Interviewer: A phenylalanine sits amid the site on our target, the hydrogenase maturation peptidase HycI from a Candidatus Bathyarchaeota archaeon, and a minibinder of 67 residues lies across it.

The target sequence is: MELVKQLREWLAGAEKVVVLGVGNPLRRDDAVGLAVARRLKELGADAIEGVCVLEAGSAPENLLGKVVSLKPSHVIIVDAAAHGSRPGSIRLIRPGDARSAHLVSTHTLPLGFLCSYIEREARSRIIVIGIQPADIGLGEGLSPEVDLAARELAKLLYELLASRRPKCST

The starting binder is: QRVYEPELDDADFAVPTTVRFDDERQARRLVELFLEESDPEYFRAPVLRRRDGDFYVYFFYPRDRRQ

Modelled complex:
Amino acid sequence: MELVKQLREWLAGAEKVVVLGVGNPLRRDDAVGLAVARRLKELGADAIEGVCVLEAGSAPENLLGKVVSLKPSHVIIVDAAAHGSRPGSIRLIRPGDARSAHLVSTHTLPLGFLCSYIEREARSRIIVIGIQPADIGLGEGLSPEVDLAARELAKLLYELLASRRPKCST
Amino acid sequence: QRVYEPELDDADFAVPTTVRFDDERQARRLVELFLEESDPEYFRAPVLRRRDGDFYVYFFYPRDRRQ
């Protein structure tokens, strides 16, 4: 099943969507989730009804209160994830699998634990979009393959968010 | 009610990570979830403190034992 079809079906009818970009801007491709979030904002995704884009950085736990207070029906988390594929490859990761996934970003609290909190407190559906990094050494800037993936993912997410039909409209 | 002792430094556990809330119930539920999902043999209980109208949850992780 293709990524586009899976995301479109997952987002169908979503009333309020939070997109959370996770990453360390000082660790090359580990910044990819932030890059996707920033590009979504540049595309105007925050202007889409029912959409909020947050740049969580390397400490997504600092946004837990804000995310829960937004009462999202759906939360998309974008992060670097080593899953053994070519750099820039994208996989969808369920929150339950996020505890065992090879997420690259260093968090003081595991991402899966944060997902559990959000699910309980906001009753949100959560999905993690993992992007395979090429280089996570100290430094700024994405590798070419990861930068391309970030740009293409941001464009895809923008189109899917803009074209969804929130159920509350009926 | 306070959940745990306010002393934050510990020979066996690293300097805490902190999560801030403006809602006490959200902070308490984070502590409760951690206690449900963590093995108490390997983790110190989180500490919840009120400071300047906000609520802070401090997390403690075992220190690296390779020293």
């Amino acid at each position: 099943m293709e990524l586009v079809k899976q995301l479109r079906e997952w987002l169908a009818g979503a009333e309020k969507v939070v997109v959370l970009g996770v990453g360390n801007p000082l660790r090359r491709d580990d910044a990819v989730g932030l890059a996707v979030a920033r590009r979504l904002k540049e595309l105007g995704a925050d202007a889409i009804e029912g959409v909020c884009v947050l740049e969580a950085g390397s400490a997504p736990e600092n946004l837990l209160g804000k995310v829960v207070s937004l009462k999202p029906s759906h939360v998309i988390i974008v992060d670097a994830a080593a899953h053994g594929s070519r750099p820039g490859s994208i996989r969808l990761i369920r929150p339950g699998d996020a505890r065992s996934a090879h997420l690259v970003s260093t968090h003081t609290l595991p991402l899966g634990f944060l997902c559990s909190y959000i699910e309980r407190e906001a009753r949100s559906r959560i999905i993690v979009i993992g992007i395979q990094p090429a280089d996570i050494g100290l430094g700024e800037g994405l590798s070419p393959e990861v930068d391309l993936a970030a740009r293409e993912l941001a464009k895809l997410l923008y189109e899917l968010l803009a074209s969804r039909r929130p159920k509350c409209s009926t | 009610q306070r959940v745990y002792e306010p002393e934050l430094d510990d020979a066996d556990f690293a300097v805490p990570t902190t999560v801030r809330f403006d809602d006490e119930r959200q902070a308490r539920r984070l502590v409760e979830l951690f206690l449900e999902e963590s093995d108490p043999e390997y983790f110190r209980a989180p500490v919840l403190r009120r400071r300047d109208g906000d609520f802070y949850v401090y997390f403690f992780y075992p220190r690296d034992r390779r020293q």

How do they meet?

Designer: Every structure and outcome here is computed, and none is measured. The binder's first helix covers that residue, the target's Phe113, along with its Leu64 and Tyr117, while the binder's first and third strands reach target Glu61, Thr108 and Leu109. Target Arg99, Arg120 and Glu121 form salt bridges. Each trial alters the parent sequence, meaning the best binder so far.

Interviewer: We begin with threonine 17 to asparagine, valine 19 to asparagine, glutamine 26 to valine and leucine 30 to valine. What happens?

Designer: Predicted affinity is far lower, and the binder cannot be placed reliably. Shortening Leu30 may loosen its fit against target Leu64, Phe113 and Tyr117, and the asparagines make the first strand more polar, but these effects cannot be separated.

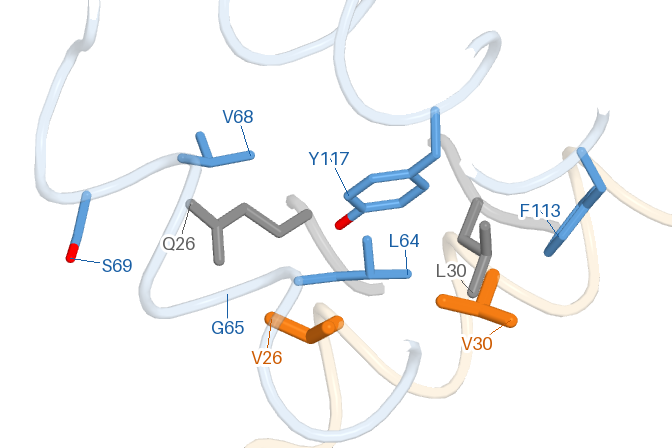
Leucine 30 to valine and glutamine 26 to valine near target Leu64, Phe113 and Tyr117, with old side chains gray, new ones orange and target residues blue. These views use one predicted model apiece and draw its polar contacts as dashes; the text follows the consensus of the predictions, so the two can differ.

Interviewer: What about valine 19 to leucine alone?

Designer: It scores far below the parent, with no dependable pose. Val19 rests against target Glu61. Its compact, branched shape suits a strand, and the longer leucine may crowd that spot.

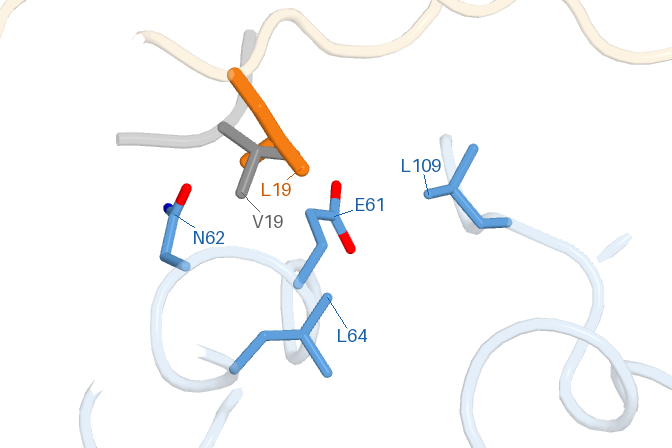
Valine 19 to leucine beside target Glu61, Asn62 and Leu64.

Interviewer: And glutamine 26 to valine by itself?

Designer: Predicted binding is greatly reduced, and the pose becomes uncertain. Gln26 makes a backbone hydrogen bond to target Tyr117. Valine branches right beside the backbone, which helices tolerate poorly, so it may disturb that geometry.

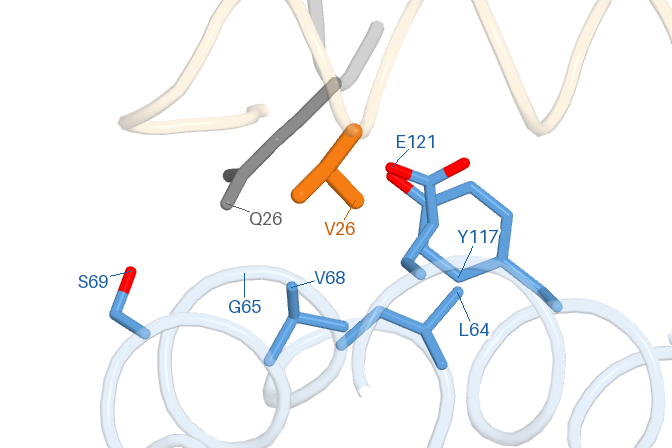
Glutamine 26 to valine, overlaid on the earlier pose, near target Val68, Tyr117 and Glu121.

Interviewer: Further along the helix, what of glutamate 36 to lysine?

Designer: That is predicted to destabilize the complex. Glu36 pairs with target Arg120, whereas lysine sets one positive charge beside another. The binder's Glu37 picks up a salt bridge to Arg120, apparently without making up the loss.

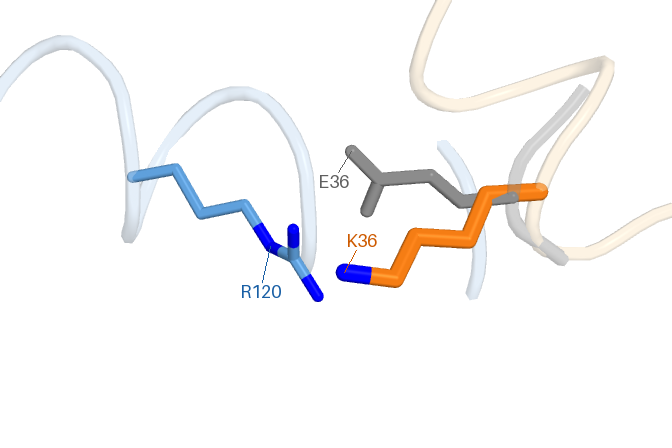
Glutamate 36 to lysine beside target Arg120.

Interviewer: Take valine 19 to isoleucine, phenylalanine 21 to methionine, arginine 29 to glutamine and phenylalanine 34 to threonine.

Designer: The set scores far below the parent, and its placement is unreliable. It removes the rings lying against target Tyr117 and Phe113, and the charge paired with target Glu121. No single swap can be blamed.

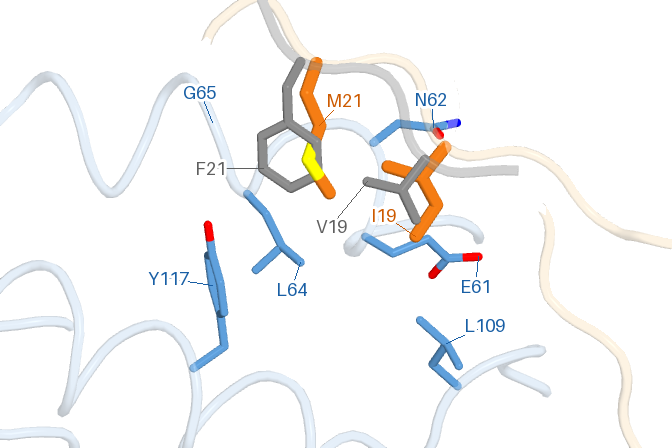
Valine 19 to isoleucine and phenylalanine 21 to methionine, overlaid on the earlier pose, near target Glu61, Leu64 and Tyr117.

Interviewer: How about threonine 17 to leucine, phenylalanine 34 to methionine, glutamate 37 to asparagine and phenylalanine 59 to valine?

Designer: Predicted affinity is much lower, with no trustworthy pose. In the parent, Thr17 and Phe59 meet the target loop at Thr108 and Leu109, Phe34 meets target Phe113, and Glu37 pairs with target Arg99. Altering them together probably removes too much support.

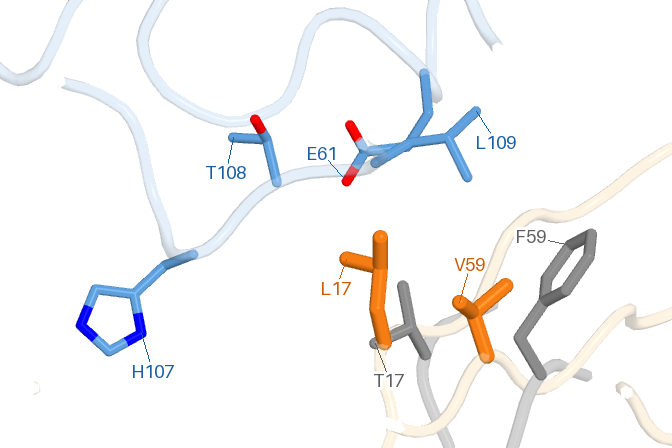
Threonine 17 to leucine and phenylalanine 59 to valine near target Glu61, Thr108 and Leu109.

Interviewer: What does leucine 30 to tyrosine do?

Designer: It is predicted to destabilize the complex severely, leaving the pose in doubt. Leu30 nestles among target Leu64, Phe113 and Tyr117, where a rigid ring with a polar hydroxyl probably lacks room.

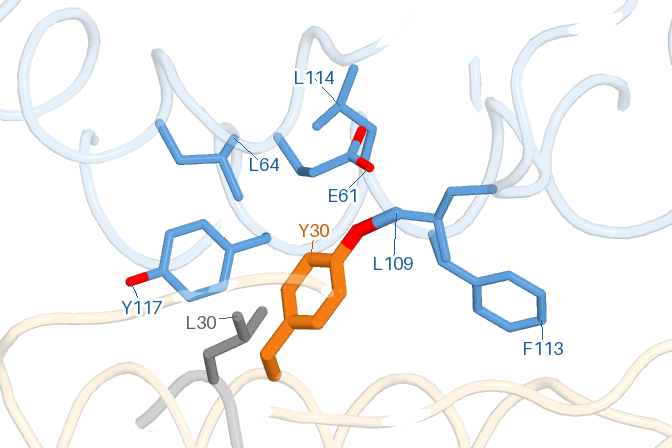
Leucine 30 to tyrosine among target Leu64, Phe113 and Tyr117.

Interviewer: And phenylalanine 34 to histidine?

Designer: Predicted binding is reduced, and the binder's position is unclear. Phe34 lies against target Phe113, and the smaller, more polar histidine is likely a poorer partner for that nonpolar ring.

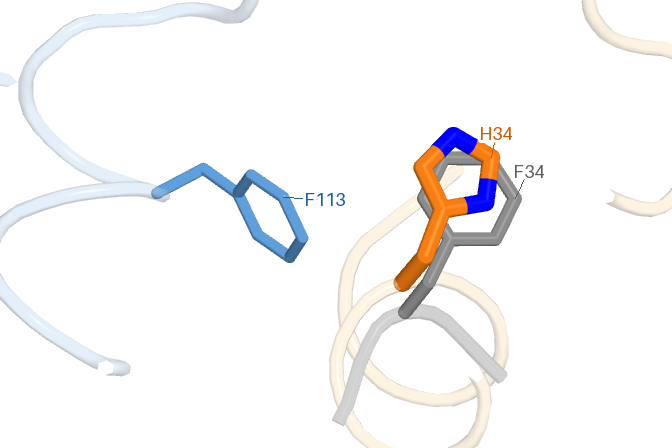
Phenylalanine 34 to histidine beside target Phe113.

Interviewer: Consider arginine 29 to alanine, leucine 33 to isoleucine, glutamate 37 to arginine and phenylalanine 59 to leucine.

Designer: Together they score far below the parent and give no credible pose. The partners of target Glu121 and Arg99 disappear, and Arg37 could repel Arg99. The binder's surfaces against target Phe113 and Leu109 also change shape, so the cause is unresolved. The starting binder remains the parent.

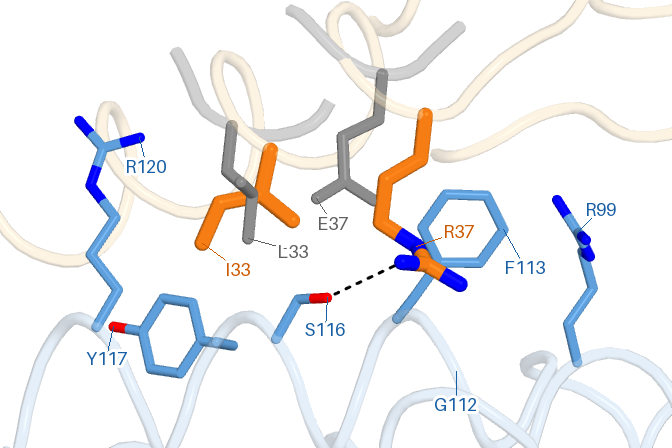
Leucine 33 to isoleucine and glutamate 37 to arginine near target Arg99, Phe113 and Arg120.

Interviewer: Back on the first strand, what about proline 16 to leucine?

Designer: Predicted affinity is much higher, and this becomes the parent sequence. Pro16 has no lasting target contact, and leucine only grazes target His107 and Leu109. However, binder Thr17 gains a hydrogen bond to target Glu61, and binder Phe59 reaches target Phe113. Replacing proline frees the backbone and restores its amide hydrogen, which may let the strand settle better.

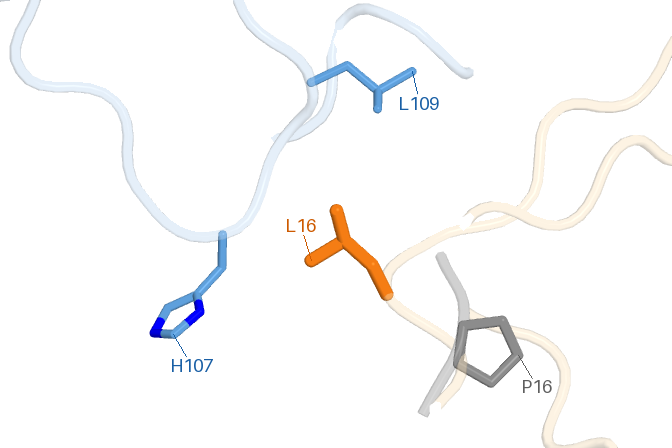
Proline 16 to leucine near target His107 and Leu109.

Interviewer: Next are threonine 17 to serine, phenylalanine 21 to methionine, arginine 29 to asparagine and glutamate 37 to leucine.

Designer: Predicted binding is reduced. Ser17 loses target Leu109, Met21 loses target Leu64 and Gly65, and the salt bridges to target Glu121 and Arg99 go. Binder Tyr61 gains contact with target Thr106 and His107, seemingly too little to compensate.

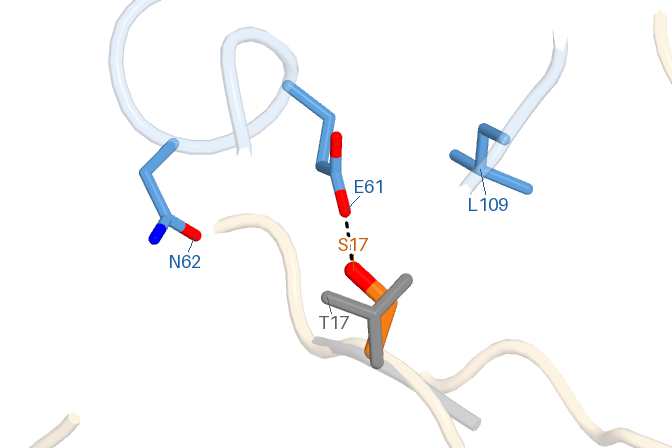
Threonine 17 to serine near target Glu61, Asn62 and Leu109.

Interviewer: What if arginine 29 to asparagine comes alone?

Designer: Predicted binding is essentially unchanged, so the parent stays. A hydrogen bond replaces the salt bridge to target Glu121, and binder Gln26 now leans on target Val68 and Glu121. A neutral polar partner seems sufficient here.

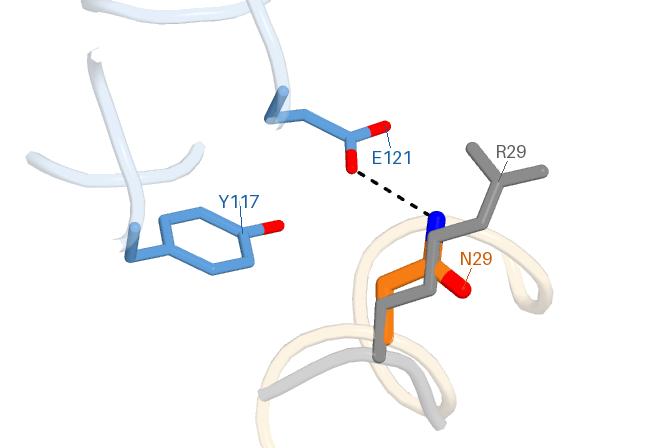
Arginine 29 to asparagine beside target Tyr117 and Glu121.

Interviewer: And threonine 17 to serine alone?

Designer: It scores below the parent. Serine keeps the hydrogen bond to target Glu61 but loses the close fit against Glu61 and Leu109, suggesting that threonine's methyl group matters as well as its hydroxyl.

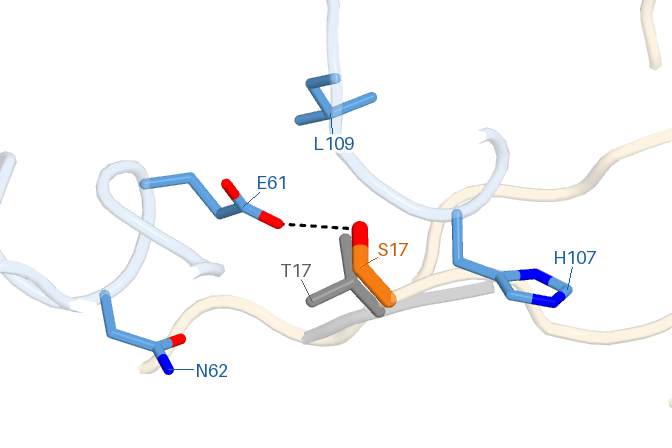
Threonine 17 to serine on its own, near target Glu61, His107 and Leu109.

Interviewer: Now take glutamine 26 to leucine, arginine 29 to asparagine, serine 38 to methionine and proline 62 to arginine.

Designer: These are predicted to stabilize the complex, and all carry forward into the parent sequence. Leu26 keeps the backbone hydrogen bond to target Tyr117 and adds contact with target Val68 and Glu121. Asn29 hydrogen bonds to Glu121, which also gains a salt bridge from binder Arg25. Met38 reaches from a loop to target Pro110 and Phe113, which serine did not, and binder Glu37 gains a hydrogen bond to target Ser116. Arg62 has no regular target partner. Wider nonpolar coverage is a plausible reason, but the credit belongs to the group.

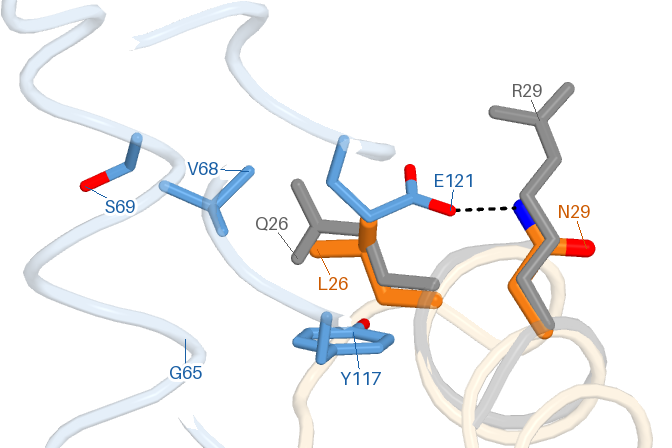
Glutamine 26 to leucine and arginine 29 to asparagine near target Val68, Tyr117 and Glu121.

Interviewer: How does threonine 17 to lysine fare?

Designer: Predicted affinity is lower. Lysine forms a salt bridge with target Glu61 but gives up threonine's hydrogen bond and its contacts with target Thr108 and Leu109. A short side chain touching both Glu61 and the loop appears more useful than an opposite charge.

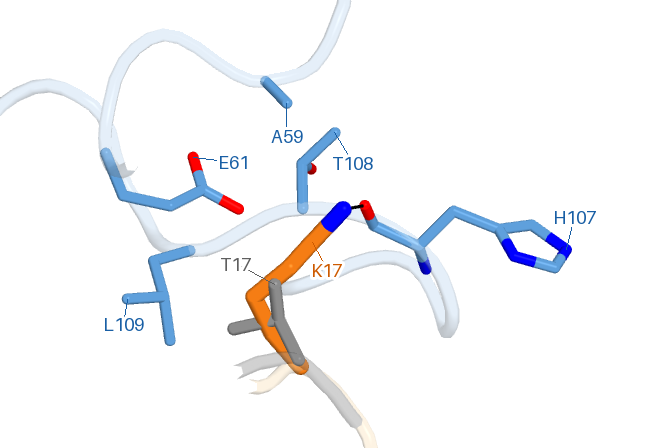
Threonine 17 to lysine near target Glu61, Thr108 and Leu109.

Interviewer: What about arginine 2 to leucine, threonine 17 to lysine, leucine 26 to glutamine and methionine 38 to glycine?

Designer: That combination scores far below the parent. Lys17 merely rests on target Glu61, Gln26 loses target Val68 and Glu121, and Gly38 cannot reach target Pro110 or Phe113. Binder Leu16 also loses the contact it now has with target Thr108, while position 2 stays off the interface. The drop exceeds that for lysine alone, suggesting the other swaps add to it.

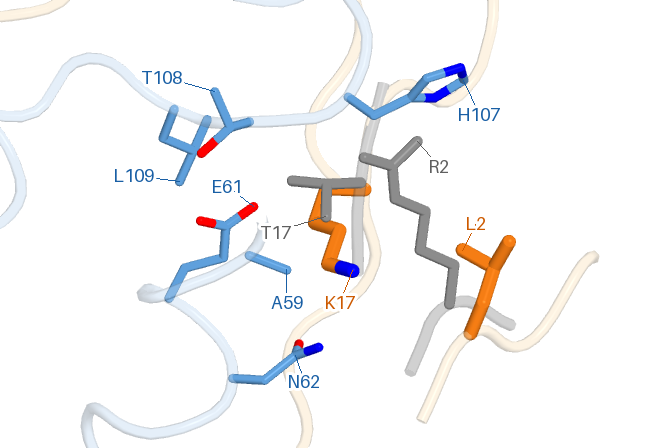
Threonine 17 to lysine and arginine 2 to leucine, with target Glu61, Thr108 and Leu109.

Interviewer: And phenylalanine 21 to methionine by itself?

Designer: Predicted binding holds about level, and the swap is not kept. Methionine still meets target Leu64 and Tyr117, though not Gly65, so a flexible nonpolar chain seems adequate. Binder Met38 also loses target Pro110 and Phe113, and the contacts do not explain why that costs so little.

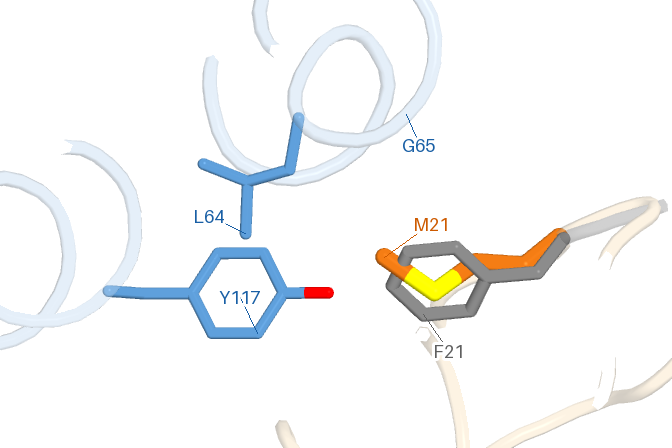
Phenylalanine 21 to methionine near target Leu64, Gly65 and Tyr117.

Interviewer: Near the binder's tail, what of arginine 66 to alanine?

Designer: It scores about the same, so the parent stands. Neither side chain at this loop position holds a contact with the target.

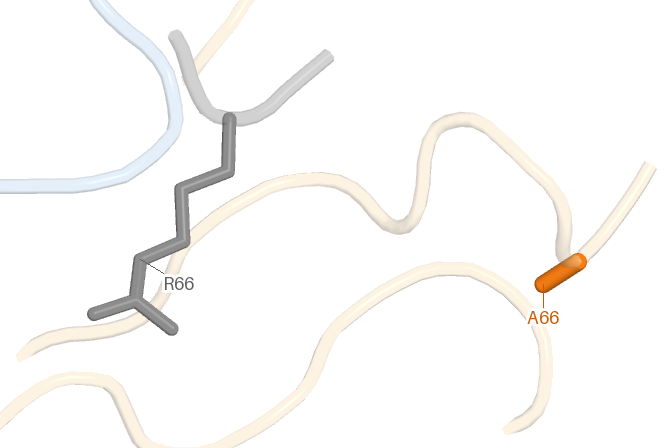
Arginine 66 to alanine, with the old binder overlaid on the new pose and no target residue close enough to draw.

Interviewer: Then arginine 2 to leucine, phenylalanine 21 to tyrosine, phenylalanine 34 to methionine and glutamate 36 to phenylalanine?

Designer: Predicted binding is sharply reduced, and no pose can be trusted. Tyr21 could push a hydroxyl toward target Leu64 and Gly65, while target Phe113 loses an aromatic partner and target Arg120 an acidic one. Any of these might contribute.

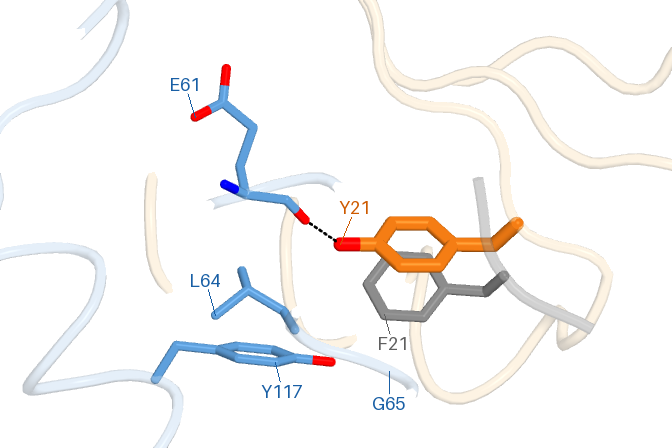
Phenylalanine 21 to tyrosine near target Leu64, Gly65 and Tyr117.

Interviewer: Which design comes out best overall?

Designer: The one combining Leu16 with Leu26, Asn29, Met38 and Arg62. Its predicted affinity is far higher than the starting binder's, and its interface is modelled with confidence.

Its sequence is: QRVYEPELDDADFAVLTTVRFDDERLARNLVELFLEEMDPEYFRAPVLRRRDGDFYVYFFYRRDRRQ

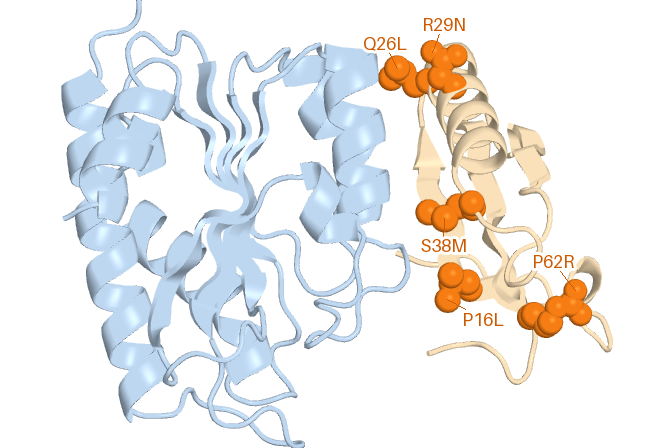
The final complex, with the target pale blue, the binder pale orange and side chains that differ from the start as orange spheres.

Interviewer: So what does this target want from a binder?

Designer: The predictions favor a fitted nonpolar surface over target Leu64, Phe113 and Tyr117, made from binder Leu30, Leu33, Phe34 and either phenylalanine or methionine at 21. Leu26 and Met38 extend it, though their separate value is untested. On the strands, they favor leucine over proline at 16, threonine at 17 for both its hydroxyl and methyl, and compact valine at 19, with Phe59 retained against target Leu109. Around the edge, the best design has glutamates at 36 and 37 facing target Arg120 and Arg99, and a polar residue at 29 facing target Glu121.

They disfavor serine or lysine at 17, leucine at 19, valine at 26, tyrosine at 30, histidine at 34 and a positive charge at 36.